# Designing a minibinder against a UspA family protein

The target is a nucleotide-binding universal stress protein of the UspA family from Negativicoccus succinicivorans, or possibly one domain of it.

Target sequence: MRYQTILVALDGSDHAQLALEAAVTLAEKFGSRLILTHIMDIQYFTTAWFEPPRTRSEADDRVDYKPDTEAKLKETTDYQREFGRRILATAKDHVPAGIDYEIAYTVGSPREDLLKMADTYKADLIVMGSRGMGTLASMLVGSVSSYVVQHAEVPVLVIKQ

Starting binder: NDDDEYLISMILFIRVNSDEYIEIVREFFDFFIEKLKDSGGKYKIKVEIKDGILKIEIRRKKQ

Every structure and outcome here is a computed prediction, with no binding measurement behind it.

## The first strand and its neighbors

The binder's Ser9, in its first strand, rests against target Lys160 and shares a backbone hydrogen bond with it. Does S9P weaken or strengthen the grip?

Neither: the predicted grip is essentially unchanged, so the starting design remains the incumbent. Pro9 loses the packing but keeps the bond, presumably through its carbonyl, since proline has no backbone NH. Binder Leu7 gains packing on target Gln161, and binder Glu27 a salt bridge to target Arg2.

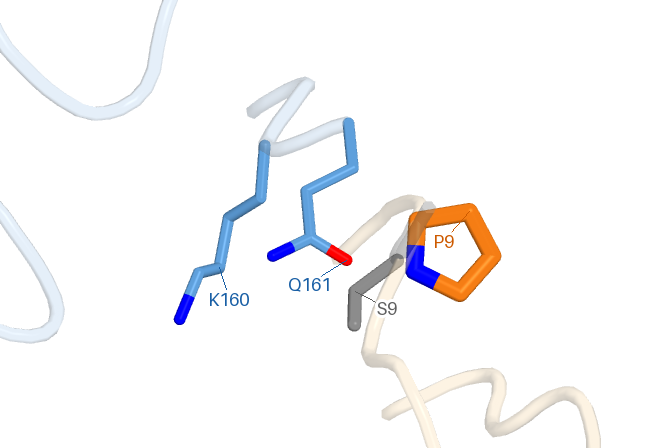
S9P beside target Lys160 and Gln161, with the old side chain gray, the new one orange and target residues blue. These views use one predicted model apiece and draw its polar contacts as dashes; the text goes by what most predictions agree on, which may be fewer bonds.

Glu57, in the binder's third strand, only grazes target Lys160. Does E57M help, hurt or make no difference?

It hurts predicted binding, and no reliable pose emerges. Losing a negative charge near the lysine may matter, but so faint a contact explains little.

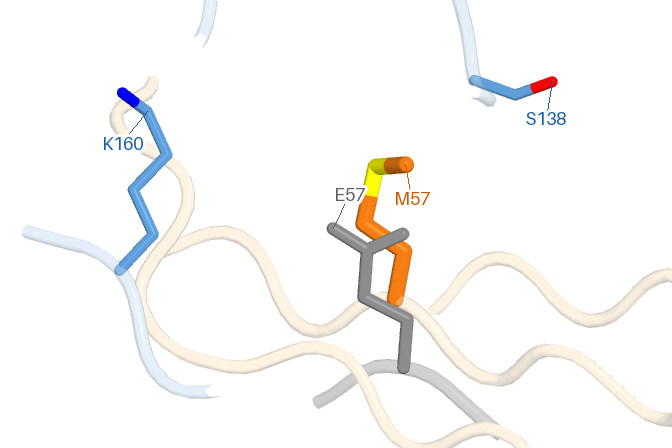
E57M near target Ser138 and Lys160.

Leu12, in the binder's first strand, lies against target Leu157. Can the L12E variant out-bind the incumbent?

No, it is predicted to fall short, and its placement is uncertain. The likely cost is putting a charged group, which prefers water, against a hydrophobic side chain.

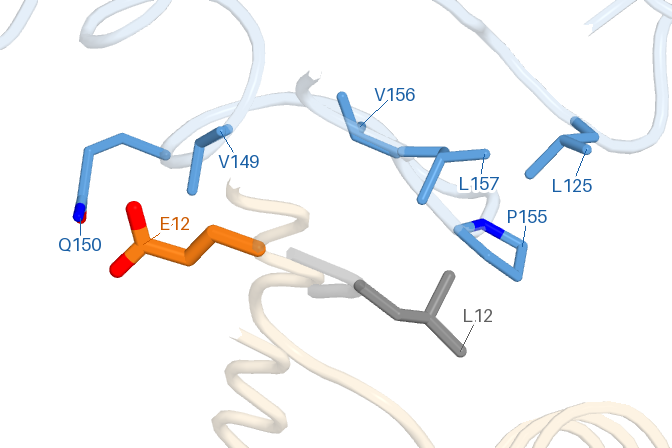
L12E laid onto the incumbent's pose, with target Leu125, Pro155, Val156 and Leu157.

Next along the strand, binder Phe13 covers target Val149 and Val158 and bonds to the backbone of Val156. Does F13S reduce binding?

Yes, modelled binding drops, and the complex has no dependable arrangement. Small, polar serine probably cannot replace the ring's cover over the valines.

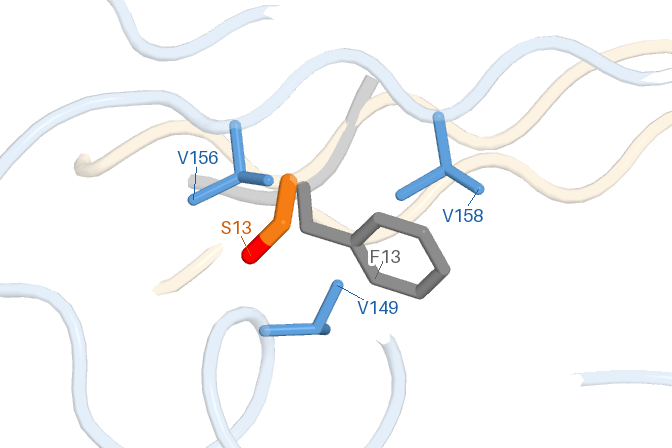
F13S with target Val149, Val156 and Val158.

Binder Arg15, on the same strand, hydrogen-bonds to the backbone of target Gln150. Is the grip weaker or stronger with R15F?

It is predicted to be weaker, with no convincing pose. A phenyl ring cannot donate a hydrogen bond, which suggests that this spot suits a polar tip.

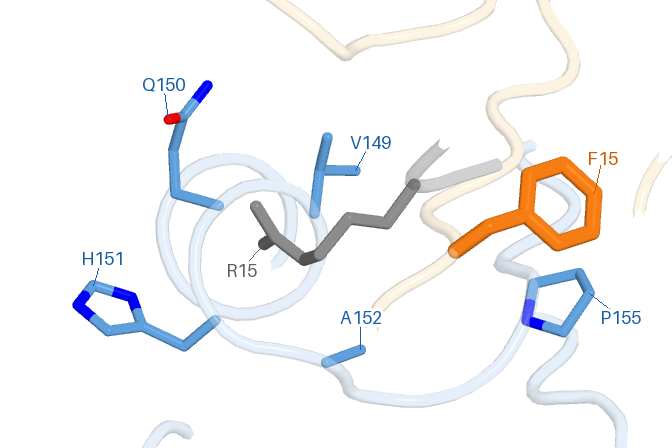
R15F laid onto the incumbent's pose, near target Val149, Gln150 and Ala152.

## Across the sheet and helix

In the binder's strand, Met10 contacts target Ile159 and Phe13 covers the valines, while Phe31 in its helix meets target Thr25, Leu26 and Lys29. Are M10A, F13Y and F31L together helpful, harmful or neutral?

They are harmful in the prediction, which settles on no clear pose. Tyrosine's hydroxyl may sit poorly among valines, but this step cannot separate the swaps.

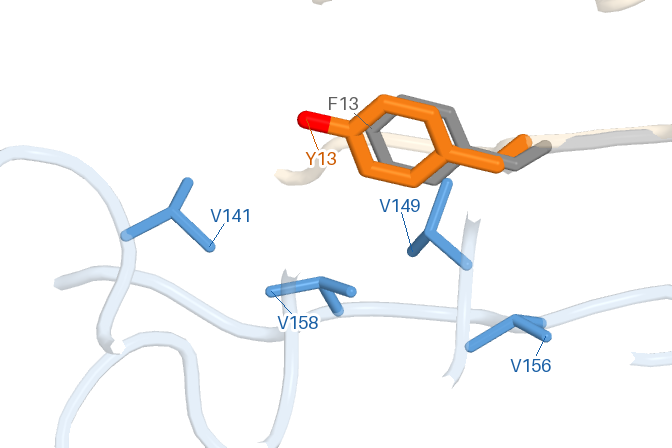
F13Y with target Val141, Val149, Val156 and Val158.

Can a variant pairing F13Y, over those same valines, with E27L, where the binder's helix touches target Phe30, out-bind the incumbent?

No, its computed binding falls short, and its position is unresolved. Tyr13 is common to this step and the previous one, making it a suspect, though removing the charge of Glu27 could also contribute.

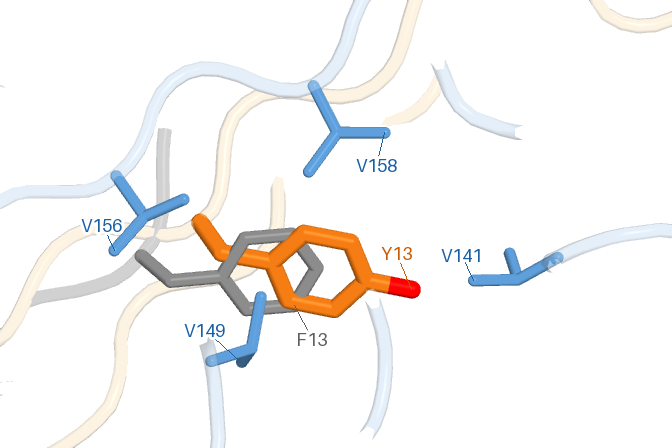
F13Y amid target Val141, Val149, Val156 and Val158.

Ile53, in the binder's third strand, leans on target Gln150. Does I53L reduce binding?

No, predicted binding holds, and the incumbent stays. Leu53 merely brushes target Val149, so the packing on Gln150 seems to contribute little.

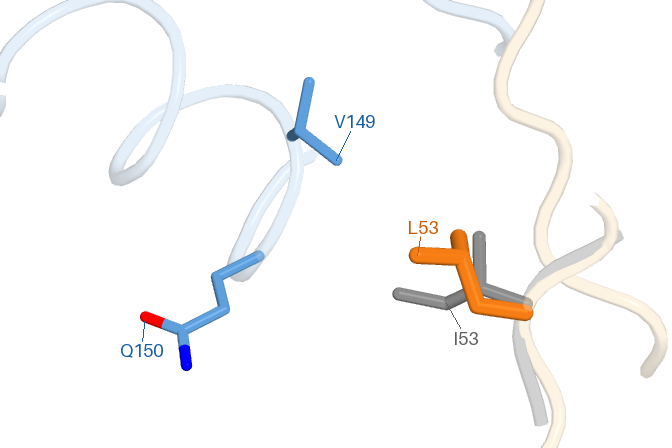
I53L beside target Val149 and Gln150.

Binder Leu7 skims target Gln161, Phe13 covers the valines, and Lys35 in the helix lightly touches target Thr25. Do L7S, F13L and K35T loosen or tighten the grip?

They loosen the predicted grip, leaving no trustworthy pose. Leucine is hydrophobic but lacks the broad face of phenylalanine, a plausible cause that the accompanying swaps leave unproven.

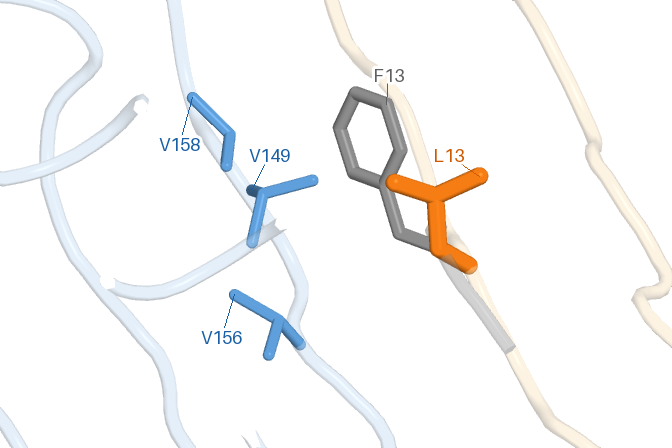
F13L with target Val149, Val156 and Val158.

Binder Phe31 presses on target Thr25, Leu26 and Lys29, whereas Lys42, in the second strand, has no lasting target contact. Does F31A with K42L help, hurt or change nothing?

The pair helps predicted binding and becomes the incumbent. Ala31 keeps only the Lys29 contact, and Leu42 still makes no steady one. Binder Phe32 now reaches target Ala22 and Thr25, and Glu27 forms a salt bridge with target Arg2, although binder Ile24 loses its packing on target Tyr3. Removing the ring may let the helix settle differently, but neither swap is tested alone.

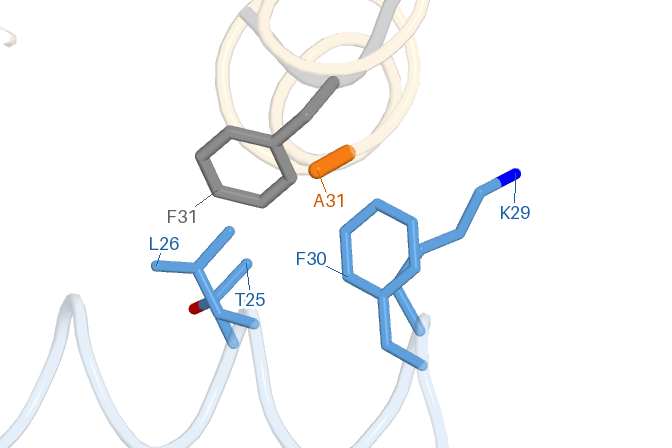
F31A facing target Thr25, Leu26, Lys29 and Phe30.

Along the binder's first strand, Ile8 grazes target Lys160 and Gln161, Ile11 pairs with the backbone of Val158, and Leu12 meets Leu157. Can a variant with I8K, I11M and L12V out-bind the incumbent?

No, it is predicted to fall far short, without a credible pose. Lys8 could repel target Lys160, methionine favors strands less than isoleucine does, and valine has less reach than leucine. Any of these might contribute.

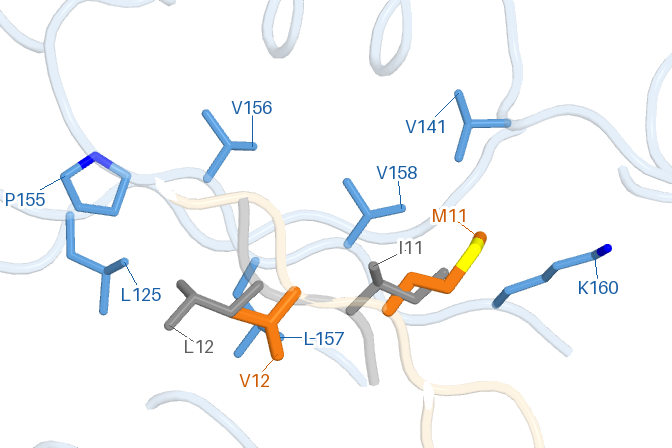
I11M and L12V along target Val156, Leu157, Val158 and Lys160.

## The helix near the target's N-terminus

Glu27, in the binder's helix, forms a salt bridge with target Arg2. Does E27D reduce binding?

No, it increases predicted binding, and the swap is carried forward. Asp27 keeps the bridge and adds packing on target Tyr3 and Phe30. Binder Ile24 gains a backbone hydrogen bond to target Tyr3 and contact with Pro155. The shorter acid plausibly lets the helix sit closer while supplying the same charge.

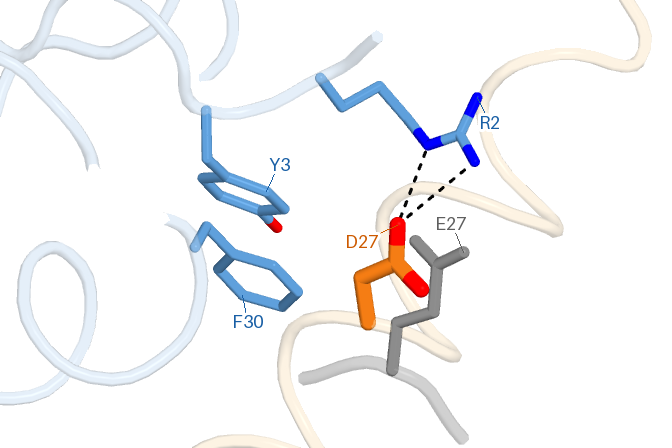
E27D with target Arg2, Tyr3 and Phe30.

Binder Phe13 still covers the valines, and Ala31 touches target Lys29. What do F13M and A31F do to the grip?

They greatly weaken it in the prediction, and no firm pose is found. Flexible methionine may replace the ring poorly, and the restored Phe31 may crowd the helix contact. Their shares are unknown.

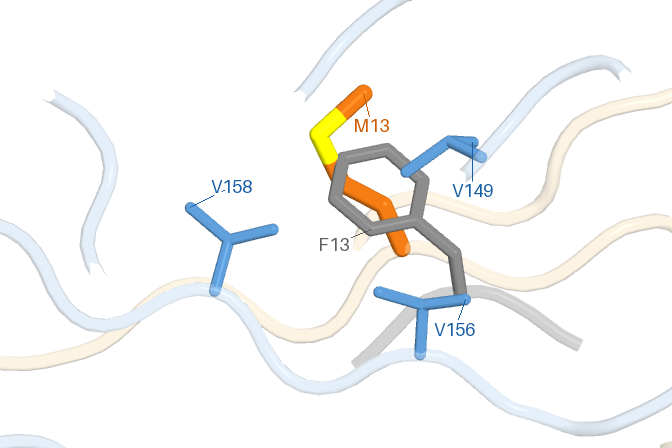
F13M with target Val149, Val156 and Val158.

In the binder's helix, Glu23 packs and forms a salt bridge with target Arg2, while Phe32 lies on target Ala22, Thr25 and Leu26. Are E23R and F32Y together a gain, a loss or a draw?

They are a large predicted loss, with the binder's placement in doubt. Arg23 would turn attraction into repulsion, and Tyr32 would bring a hydroxyl to a largely nonpolar patch.

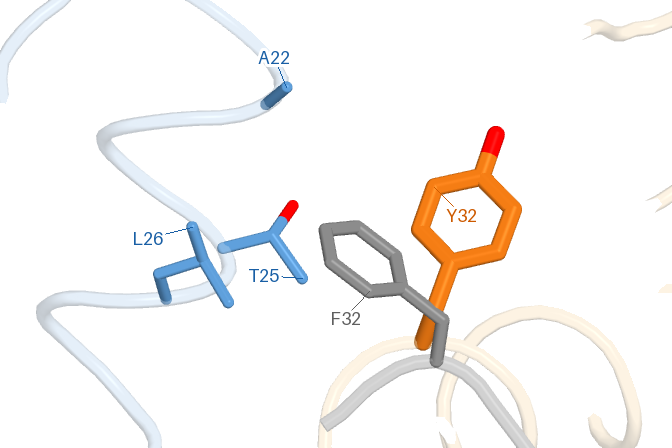
F32Y against target Ala22, Thr25 and Leu26.

## The edges of the interface

Binder Ser9 packs and bonds with target Lys160, Met10 contacts Ile159, and Lys35 rests on Thr25. Can a variant with S9I, M10A and K35I out-bind the incumbent?

Yes, it is predicted to, and it takes over. Ile9 makes backbone bonds with target Lys160 and Gln161 and packs on the latter. Ala10 still touches target Ile159, and Ile35 spans target Thr25, Leu26 and Lys29.

Elsewhere, binder Glu20 gains a salt bridge and Asp27 gains packing with target Arg2, and binder Phe28 reaches target Tyr3. Binder Glu23, Asp27 and Phe32 lose packing on target Arg2, Phe30 and Ala22, respectively. Longer strand pairing and broader hydrophobic contact could explain the gain, though no single swap can claim it.

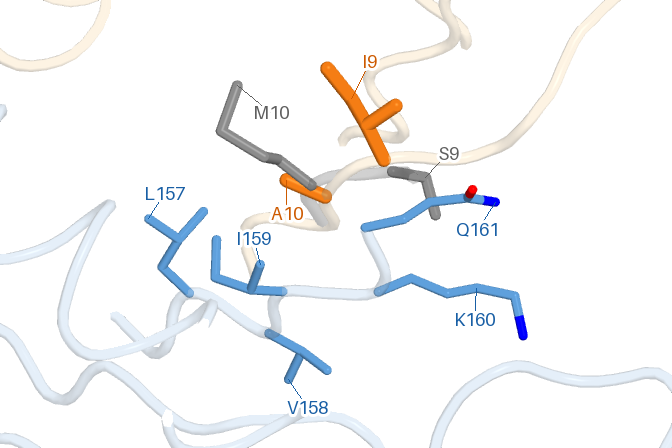
S9I and M10A alongside target Ile159, Lys160 and Gln161.

Binder Arg15 now hydrogen-bonds to the backbone of target Gln150 and Ala152. Does R15K reduce binding?

No, modelled binding holds, and the incumbent keeps its arginine. Lys15 trades those bonds for a salt bridge with target Glu153. Either positive side chain can apparently find a partner here, whereas phenylalanine offers neither interaction.

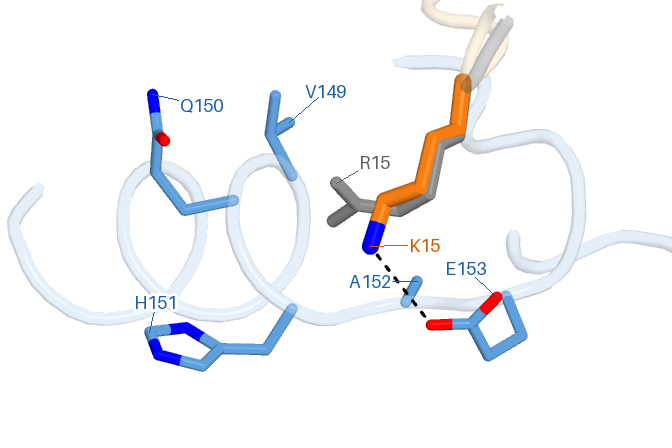
R15K near target Gln150, Ala152 and Glu153.

Binder Glu23 retains its salt bridge to target Arg2. Does E23R by itself weaken or strengthen the grip?

It weakens the predicted grip and is not kept. Arg23 sits close to target Arg2, so repulsion probably replaces attraction. This supports a role for E23R in the earlier loss with F32Y, without clearing the tyrosine.

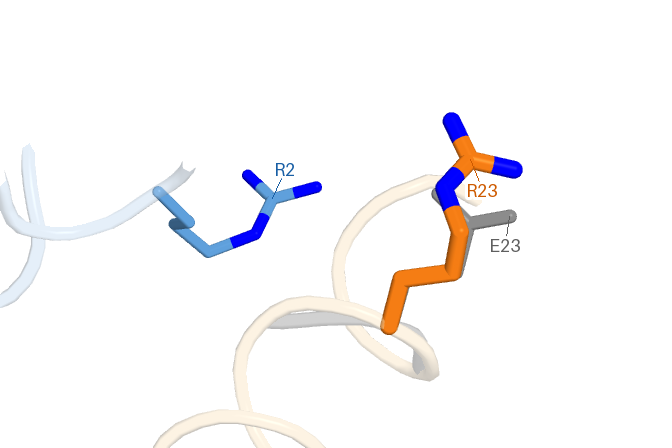
E23R next to target Arg2.

## What this target wants

The best design carries S9I, M10A, E27D, F31A, K35I and K42L. It is predicted to bind far better than the start, with a confidently modelled interface.

Its sequence is: NDDDEYLIIAILFIRVNSDEYIEIVRDFFDAFIEILKDSGGLYKIKVEIKDGILKIEIRRKKQ

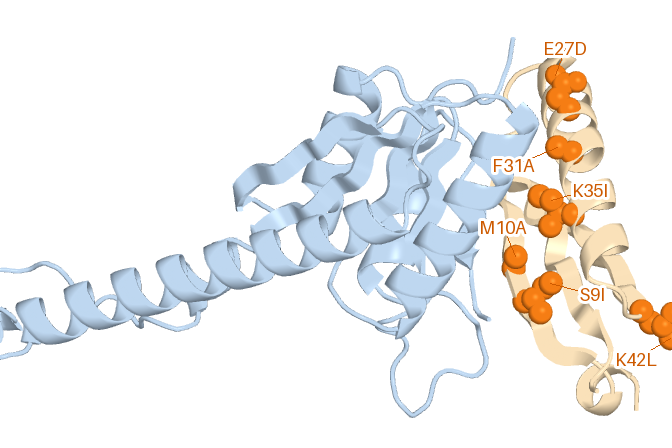
The whole complex, with the target pale blue, the binder pale orange and side chains that differ from the start as orange spheres.

The predictions favor a binder strand that pairs with the target's backbone from Val156 to Gln161, through binder positions 9, 11 and 13. Hydrophobic side chains accompany it, notably Leu12 on target Leu157 and Phe13 on target Val141, Val149 and Val158. Every variant replacing Phe13 fares worse, though only serine is tested alone. Binder position 15 suits arginine or lysine, while positions 9 and 53 tolerate some change.

On the binder's helix, the predictions favor acids at 20, 23 and 27 around target Arg2, with aspartate preferred to glutamate at 27. The best design also sets Ile24 on target Pro155, Phe28 on target Tyr3, Leu26 and Leu157, a small Ala31 on target Phe30, and Ile35 on target Thr25, Leu26 and Lys29.

The changes to avoid, by these predictions, are an acid at binder position 12, a small polar residue at 13, an aromatic ring at 15, a positive charge at 23 and, for less clear reasons, methionine in place of Glu57.